Biochemist: The target is a cupin type-2 domain-containing protein from Rhodobacterales: MSEEISLPMPIGSTEVLLRMDEVEFPPGAVASRHIHPGDGIRFLTSGKLRIVSDHHEEKATPGHAWFETASSPVRAEASPDHPMTSFVRRMVLPTTFSGKPTINILDEDEAKLPRHQITRSHFDEIVHLDGG

The starting binder is a nanobody, numbered sequentially along its chain: QVQLQESGGGLVQAGGSLRLSCAASRSSLIIFIVNWYRQPPGMQRELVATIHYGGRTNYADSVKGRFTISRDRARNTVYLQMNSLKPEDTGVYYCNAIAFSRRKIDVYQYWGQGTQVTVSS

The two are predicted to dock like this:
Amino acid sequence: MSEEISLPMPIGSTEVLLRMDEVEFPPGAVASRHIHPGDGIRFLTSGKLRIVSDHHEEKATPGHAWFETASSPVRAEASPDHPMTSFVRRMVLPTTFSGKPTINILDEDEAKLPRHQITRSHFDEIVHLDGG
Amino acid sequence: QVQLQESGGGLVQAGGSLRLSCAASRSSLIIFIVNWYRQPPGMQRELVATIHYGGRTNYADSVKGRFTISRDRARNTVYLQMNSLKPEDTGVYYCNAIAFSRRKIDVYQYWGQGTQVTVSS
Repeated sequence: MSEEISLPMPIGSTEVLLRMDEVEFPPGAVASRHIHPGDGIRFLTSGKLRIVSDHHEEKATPGHAWFETASSPVRAEASPDHPMTSFVRRMVLPTTFSGKPTINILDEDEAKLPRHQITRSHFDEIVHLDGG
Repeated sequence: QVQLQESGGGLVQAGGSLRLSCAASRSSLIIFIVNWYRQPPGMQRELVATIHYGGRTNYADSVKGRFTISRDRARNTVYLQMNSLKPEDTGVYYCNAIAFSRRKIDVYQYWGQGTQVTVSS
């Protein structure tokens, strides 16, 4: 059994950065309300994560996939009852983000706080679009 | 498209060992995570072990210390070494893979057909 989820590519770009990474939360850790500069799909692999957007709330357990659009604010809360919560992530990004973090915490005071989640980058690859 | 083929199941006495294999077909997809699940008789499928792209592993508490997941990248195969087997380990064991294409934003999930493990007392 297989599932394919295709995401729209950024409009007008002839090159994009495709990133694959993994995010890990210690128990109870919170990714404060934030945005990313590109669309992406996430897949929870361990633990439990509460994903909160302005109009929707989602709870992810292992096997759950969810999509986050560029510049749409989200907050993520890892369950305090699991020793670790983790997901894999695939994003399409502007090429200017090669090798750079993408998270932009919206609240200035929260942006100054330490972050407890760990991001493990696996691939950053610039891909040329075929005139599509 | 990835095809997963499990092997290595069978009947074993309590205290014995088995090694399960999950061979993945060659593909342009990048296999990022491989899981072993099991389904005991009359129960829901449960996660047993995980191996991530970089080699990090996770185990269910019920198997920790007895089971080891490992990967041979050259053979595109993931193993589950099961030691000190108990009757409670009886069930159908499924290989599960999470994969991405190199050139699209996608997530693919694949399942093997399952292999029976029976642990007699």

Structural biologist: Every structure here is a computed model, and every binding outcome is a prediction from those models rather than a measurement.

Biochemist: If Phe32Arg + Arg56Tyr + Lys104His goes into the binder, is the complex predicted to be more or less stable?

Structural biologist: Far less stable, with no reliable pose. In the starting binder, Phe32 in CDR1 lies against the target's Met20, Glu22, Val88 and His122. Arg56 in CDR2 forms salt bridges with target Glu22 and Glu24, and Lys104 in CDR3 with Glu4. Charging a partly hydrophobic contact and removing those bridges could each hurt. The starting design remains the current lead.

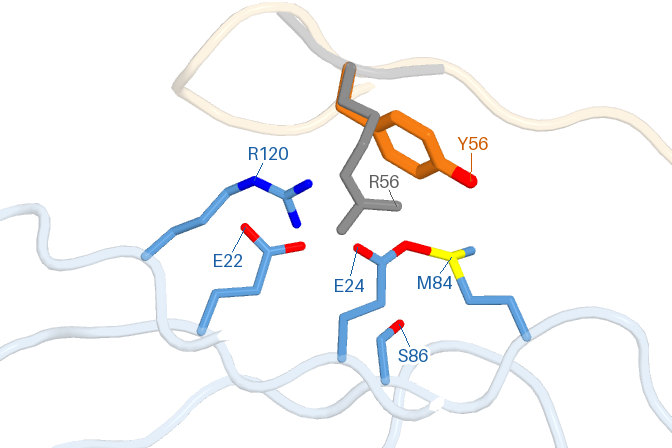
Arg56Tyr near target Glu22, Glu24 and Arg120, with the old side chain gray, the new one orange and target residues blue. Dashes in these pictures mark polar contacts in a single prediction; the description keeps to bonds found in a majority of the models.

Biochemist: True or false: Arg103Pro is predicted to weaken binding.

Structural biologist: False; predicted binding barely shifts. This CDR3 arginine only grazes target Leu18, Arg90 and Val127, and proline grazes His128, Leu129 and Asp130 instead. The pose moves, binder Phe32 trades partners, and binder Ser101 loses its backbone hydrogen bond to target Arg90. Gains and losses seem to cancel, and the mutation is not kept.

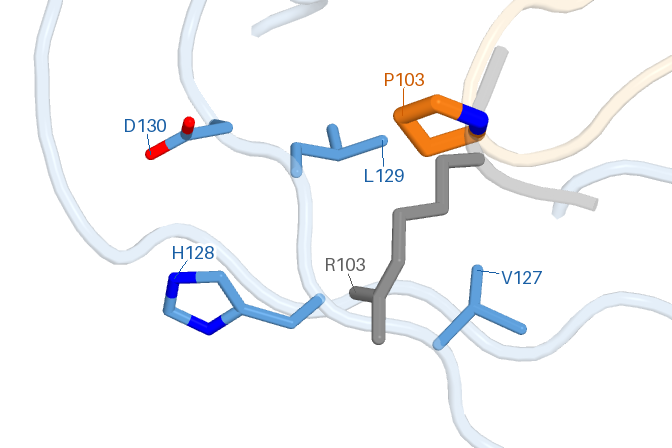
Arg103Pro with target Val127, His128, Leu129 and Asp130.

Biochemist: What does Phe100Thr + Tyr108Ser do to predicted affinity?

Structural biologist: It raises it greatly. Both sit in CDR3. Phe100 rests against target Met20, Val88 and Arg90, whereas threonine keeps the Arg90 contact and adds a hydrogen bond to it. Tyr108 has no consistent partner, and serine just brushes target Ser2 and Glu3. A small polar residue may suit Arg90 better than a ring, though the credit cannot be divided. This pair becomes the current lead.

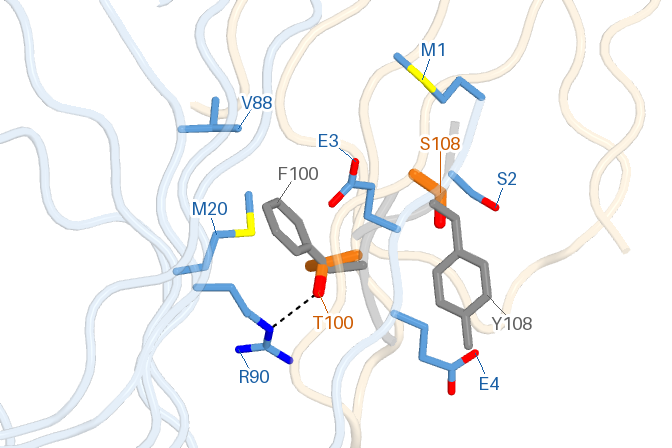
Phe100Thr and Tyr108Ser with target Ser2, Glu3, Met20, Val88 and Arg90.

Biochemist: Rank Phe32Leu + Arg102Thr against the current lead: which is expected to bind more strongly?

Structural biologist: The current lead, by a wide predicted margin, so it stays. The variant finds no convincing pose. Binder Phe32 covers target Met20, Val88 and Arg89, and leucine, though hydrophobic, lacks its broad flat face. Threonine cannot replace the salt bridge from CDR3's Arg102 to target Glu125. Either change could be responsible.

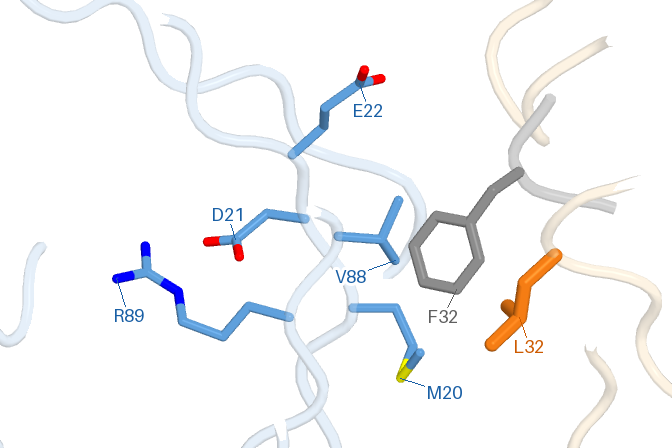
Phe32Leu with target Met20, Glu22, Val88 and Arg89.

Biochemist: Would Arg102Lys + Arg103Tyr + Ser108Asn make the modelled complex more or less stable?

Structural biologist: About equally stable. Binder Lys102 loses the bridge to target Glu125, while Tyr103 settles against Val127 and Ile105 gains contact with Ile41. Asn108 only skims the target's first residues. Either the new packing offsets the bridge, or that bridge matters little. The current lead is unchanged.

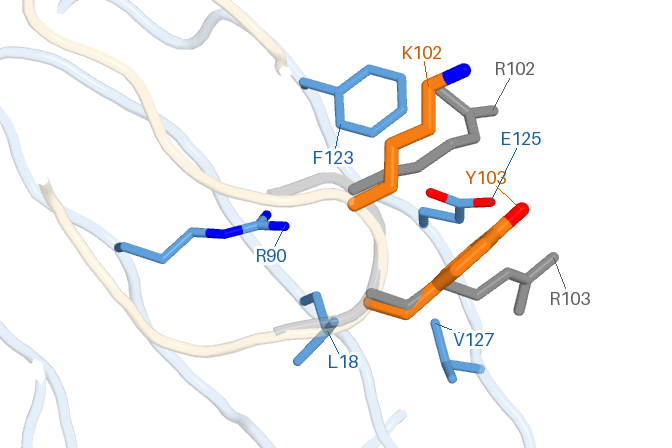
Arg103Tyr and Arg102Lys with target Arg90, Phe123, Glu125 and Val127.

Biochemist: True or false: Arg56Ser + Ile98Tyr + Arg103Val makes a weaker binder in the predictions.

Structural biologist: True, much weaker in the model, with no dependable pose, so all three are dropped. Serine gives up binder Arg56's salt bridge to target Glu24. Ile98 in CDR3 sits against target Phe43 and Thr45, where tyrosine may be too bulky. Arg103 makes only glancing contacts here, so I suspect the other two more, without proof.

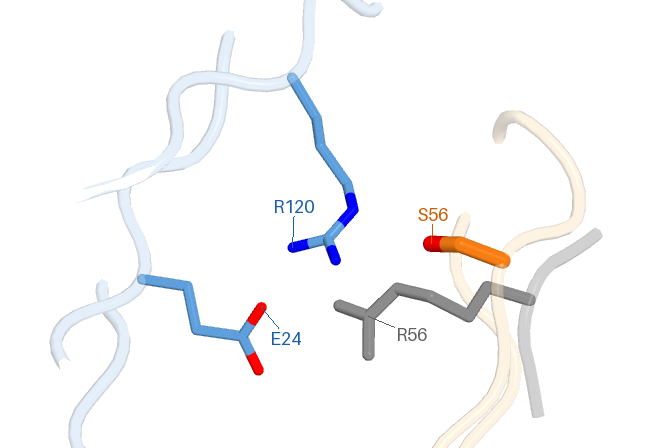
Arg56Ser with target Glu24 and Arg120.

Biochemist: How does predicted affinity respond to Phe32Tyr + Ser108Asp?

Structural biologist: It falls sharply, and the pose becomes uncertain. Tyrosine adds a hydroxyl where the binder's ring meets target Met20 and Val88, and burying an unpaired hydroxyl is costly. Aspartate brings negative charge toward target Glu3. Both explanations are plausible, and neither mutation is kept.

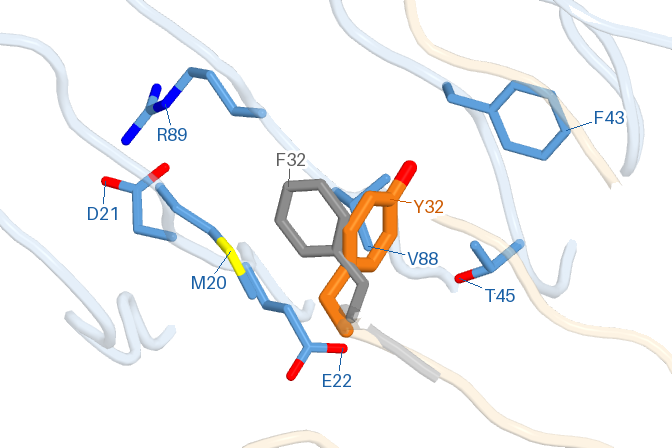
Phe32Tyr with target Met20, Glu22, Phe43, Val88 and Arg89.

Biochemist: Which should bind more strongly in the models, Lys104His + Gln109Leu or the current lead?

Structural biologist: The current lead is predicted to be far stronger and stays; the variant has no trustworthy placement. Binder Lys104 bridges to target Glu4, and its backbone hydrogen-bonds to Arg90. Histidine is shorter and mostly neutral, so it probably forfeits the bridge. Gln109 in CDR3 leans on target Phe43, which sounds suitable for leucine, but this pair cannot tell us.

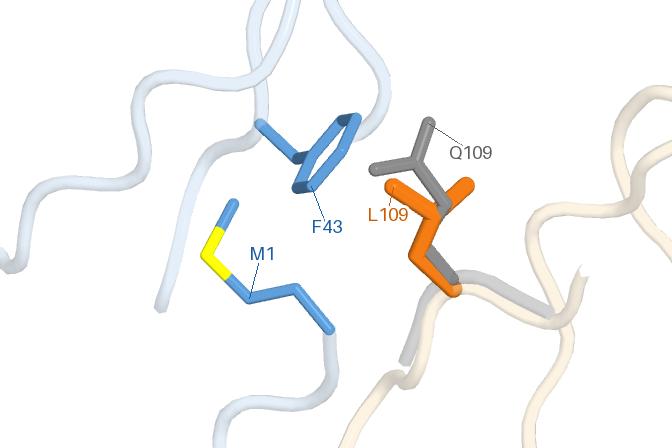
Gln109Leu with target Met1 and Phe43.

Biochemist: With His52Arg in the binder, is the predicted complex more or less stable?

Structural biologist: More stable. His52 in CDR2 hydrogen-bonds to target Glu22. Arginine turns that into a salt bridge and also reaches Ser86 with a hydrogen bond, so its charge and length appear to suit this acidic patch. Elsewhere, binder Arg102 loses its bridge to target Glu125, and the backbone of Arg103 bonds to that glutamate instead. Arg52 joins the current lead.

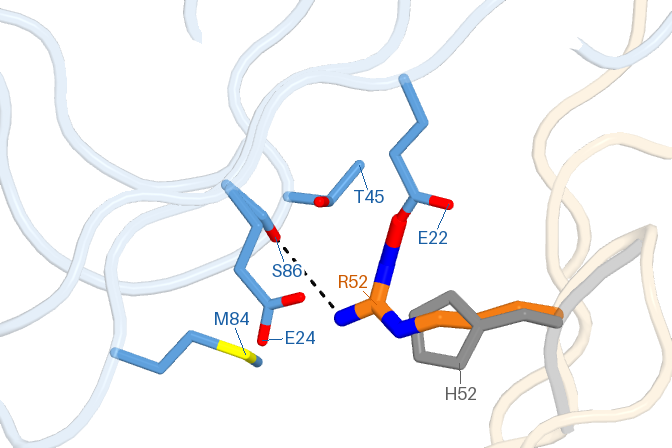
His52Arg with target Glu22, Glu24 and Ser86.

Biochemist: True or false: Arg52Lys + Arg102Met + Ile105Leu weakens predicted binding.

Structural biologist: True, predicted binding is much weaker. Binder Lys52 bridges target Glu22 and Glu24 but loses the Ser86 bond, and Met102 gives up arginine's contact with Phe123. In CDR3, Ile105 nestles among target Leu7, Met9, Leu18 and Val92. Leucine keeps the backbone bond to Leu7 but exchanges Met9 and Leu18 for Arg90 and Met91. Shape may matter beyond charge and hydrophobicity, though no single culprit emerges. The current lead stands.

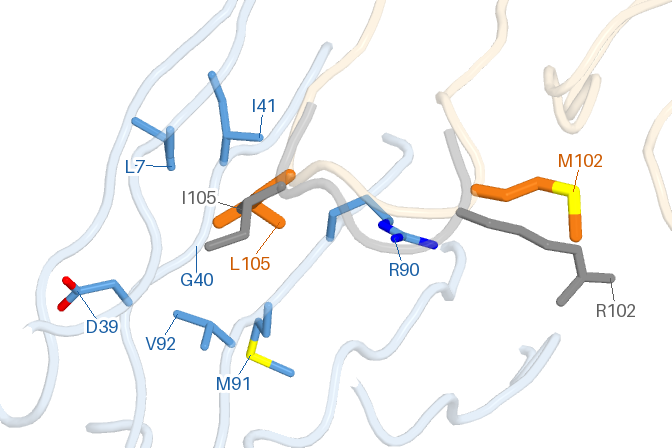
Ile105Leu and Arg102Met with target Leu7, Ile41, Arg90, Met91 and Val92.

Biochemist: What does Arg56Glu do to the computed affinity?

Structural biologist: It lowers it greatly. Binder Arg56 bridges target Glu24 but lies close to the like-charged Arg120. Glutamate pairs with Arg120 and loses Glu24. With target Glu22 also nearby, the patch apparently prefers a positive residue despite that repulsion. Arg56 stays.

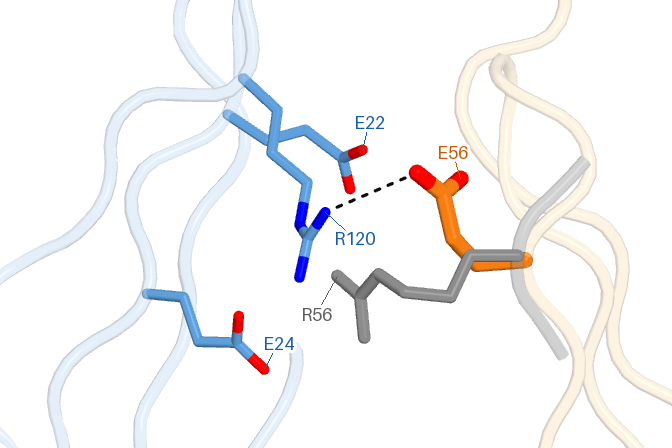
Arg56Glu with target Glu22, Glu24 and Arg120.

Biochemist: Rank Val107Phe against the current lead for predicted binding.

Structural biologist: The current lead appears much stronger and is retained. Val107 in CDR3 touches target Ile41 and Phe43, and pairs backbone to backbone with Ile5. Phenylalanine reaches further, to Met20, Val88, Arg89 and Arg90, but the Ile5 pairing disappears, as do binder Arg103's contacts with Glu125 and Val127. The ring probably pushes the loop out of position, costing more than the added packing returns.

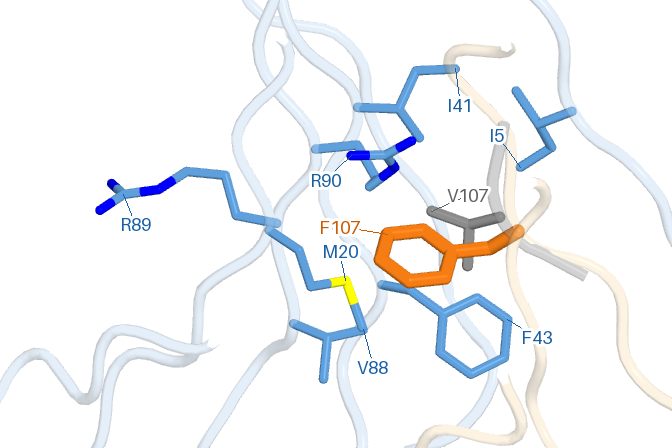
Val107Phe with target Ile5, Met20, Ile41, Phe43 and Val88.

Biochemist: Does Gly54Asp + Asp106Glu + Gln109Asn leave the modelled complex more or less stable?

Structural biologist: More stable, though the mutated residues' own contacts hardly explain it. Asp54 in CDR2 only brushes target Arg120 and His122. Glu106 in CDR3 stays near the like-charged target Glu4 and loses contact with Ser6. Asn109 keeps glutamine's backbone pairing with Glu3 and its contact with Phe43. The gain may come from neighbors: binder Tyr110 now hydrogen-bonds to target Glu4, and framework Trp111 to the backbone of Met1. All three mutations enter the current lead.

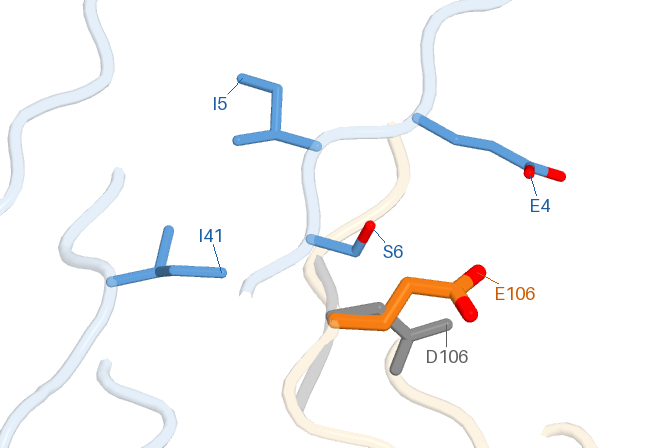
Asp106Glu with target Glu4, Ile5, Ser6 and Ile41.

Biochemist: True or false: Ser108Tyr + Asn109Gln is expected to weaken binding.

Structural biologist: True, greatly so in the prediction, and no firm pose emerges. Binder Ser108 now sits against target Glu4, beside Asn109's backbone pairing with Glu3. Larger side chains may crowd that stretch. Yet both residues occur in the starting binder, which does dock, so any such effect depends on the other mutations. The current lead holds.

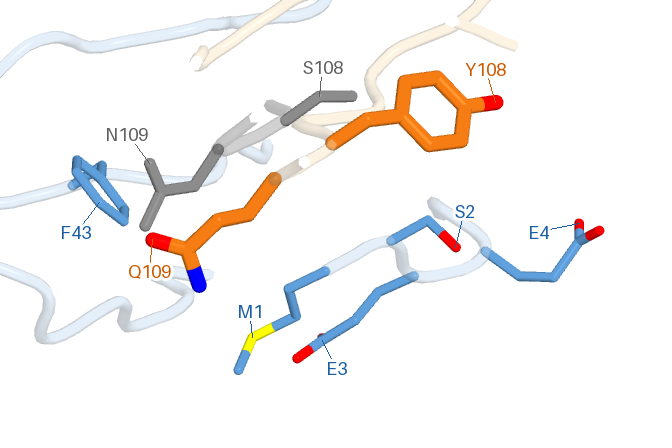
Asn109Gln and Ser108Tyr with target Met1, Glu3, Glu4 and Phe43.

Biochemist: What happens to predicted affinity with Arg103Trp?

Structural biologist: It drops steeply. Binder Arg103 lies against target Val127 and bonds to Glu125 through its backbone, whereas tryptophan finds no lasting partner. Binder Lys104 and Ile105 also lose their backbone bonds to target Arg90 and Leu7. Proline and tyrosine are tolerated in earlier designs, so arginine is not always required; perhaps this larger ring disrupts the loop as it now sits. The mutation is dropped.

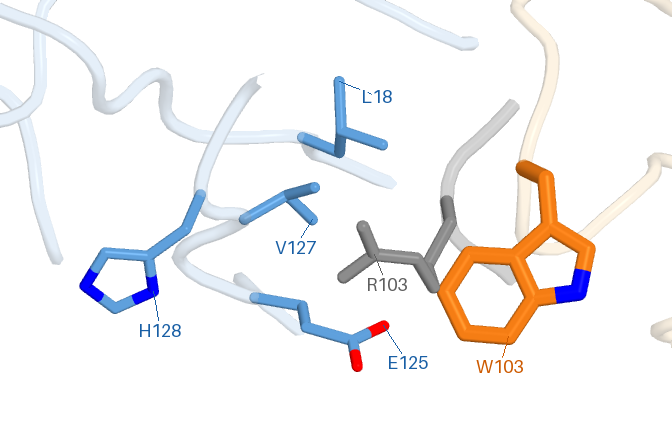
Arg103Trp with target Leu18, Glu125, Val127 and His128.

Biochemist: Which design comes out best overall?

Structural biologist: The one carrying His52Arg + Gly54Asp + Phe100Thr + Asp106Glu + Tyr108Ser + Gln109Asn. It has a confidently modelled interface and is predicted to bind far more strongly than the start: QVQLQESGGGLVQAGGSLRLSCAASRSSLIIFIVNWYRQPPGMQRELVATIRYDGRTNYADSVKGRFTISRDRARNTVYLQMNSLKPEDTGVYYCNAIATSRRKIEVSNYWGQGTQVTVSS

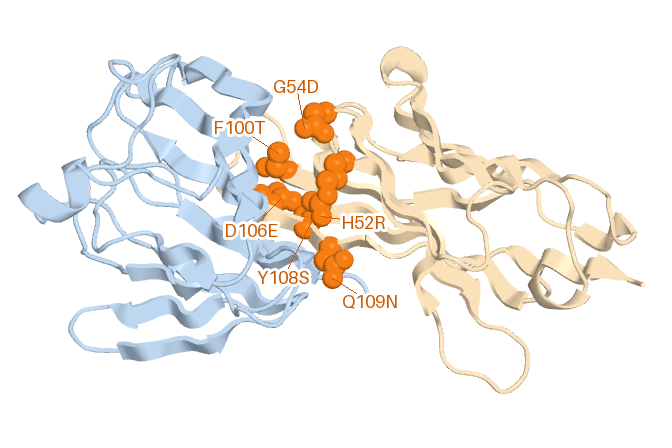
The final complex, with the target pale blue, the binder pale orange and side chains that differ from the start as orange spheres.

Biochemist: So what does this target want from a binder?

Structural biologist: The predictions favor a CDR3 lying along the target's N-terminal strand, with binder residues 105, 107 and 109 pairing backbones with target Leu7, Ile5 and Glu3. They favor arginines at binder positions 52 and 56, facing target Glu22 and Glu24, and a compact valine at 107 against Ile41 and Phe43. Each of those side-chain preferences rests on a single-mutation step.

With less certainty, because the mutations come in groups, they favor binder Phe32 over target Met20 and Val88, Ile98 against Phe43, and Ile105 among Leu7, Met9 and Val92. The same goes for Thr100 hydrogen-bonding to Arg90, Lys104, and a small uncharged residue at 108.

They disfavor negative charge at binder position 56, phenylalanine at 107 and tryptophan at 103. Extra packing or a new salt bridge is not expected to help when it costs the CDR3 backbone bonds or the pairing with the acidic patch.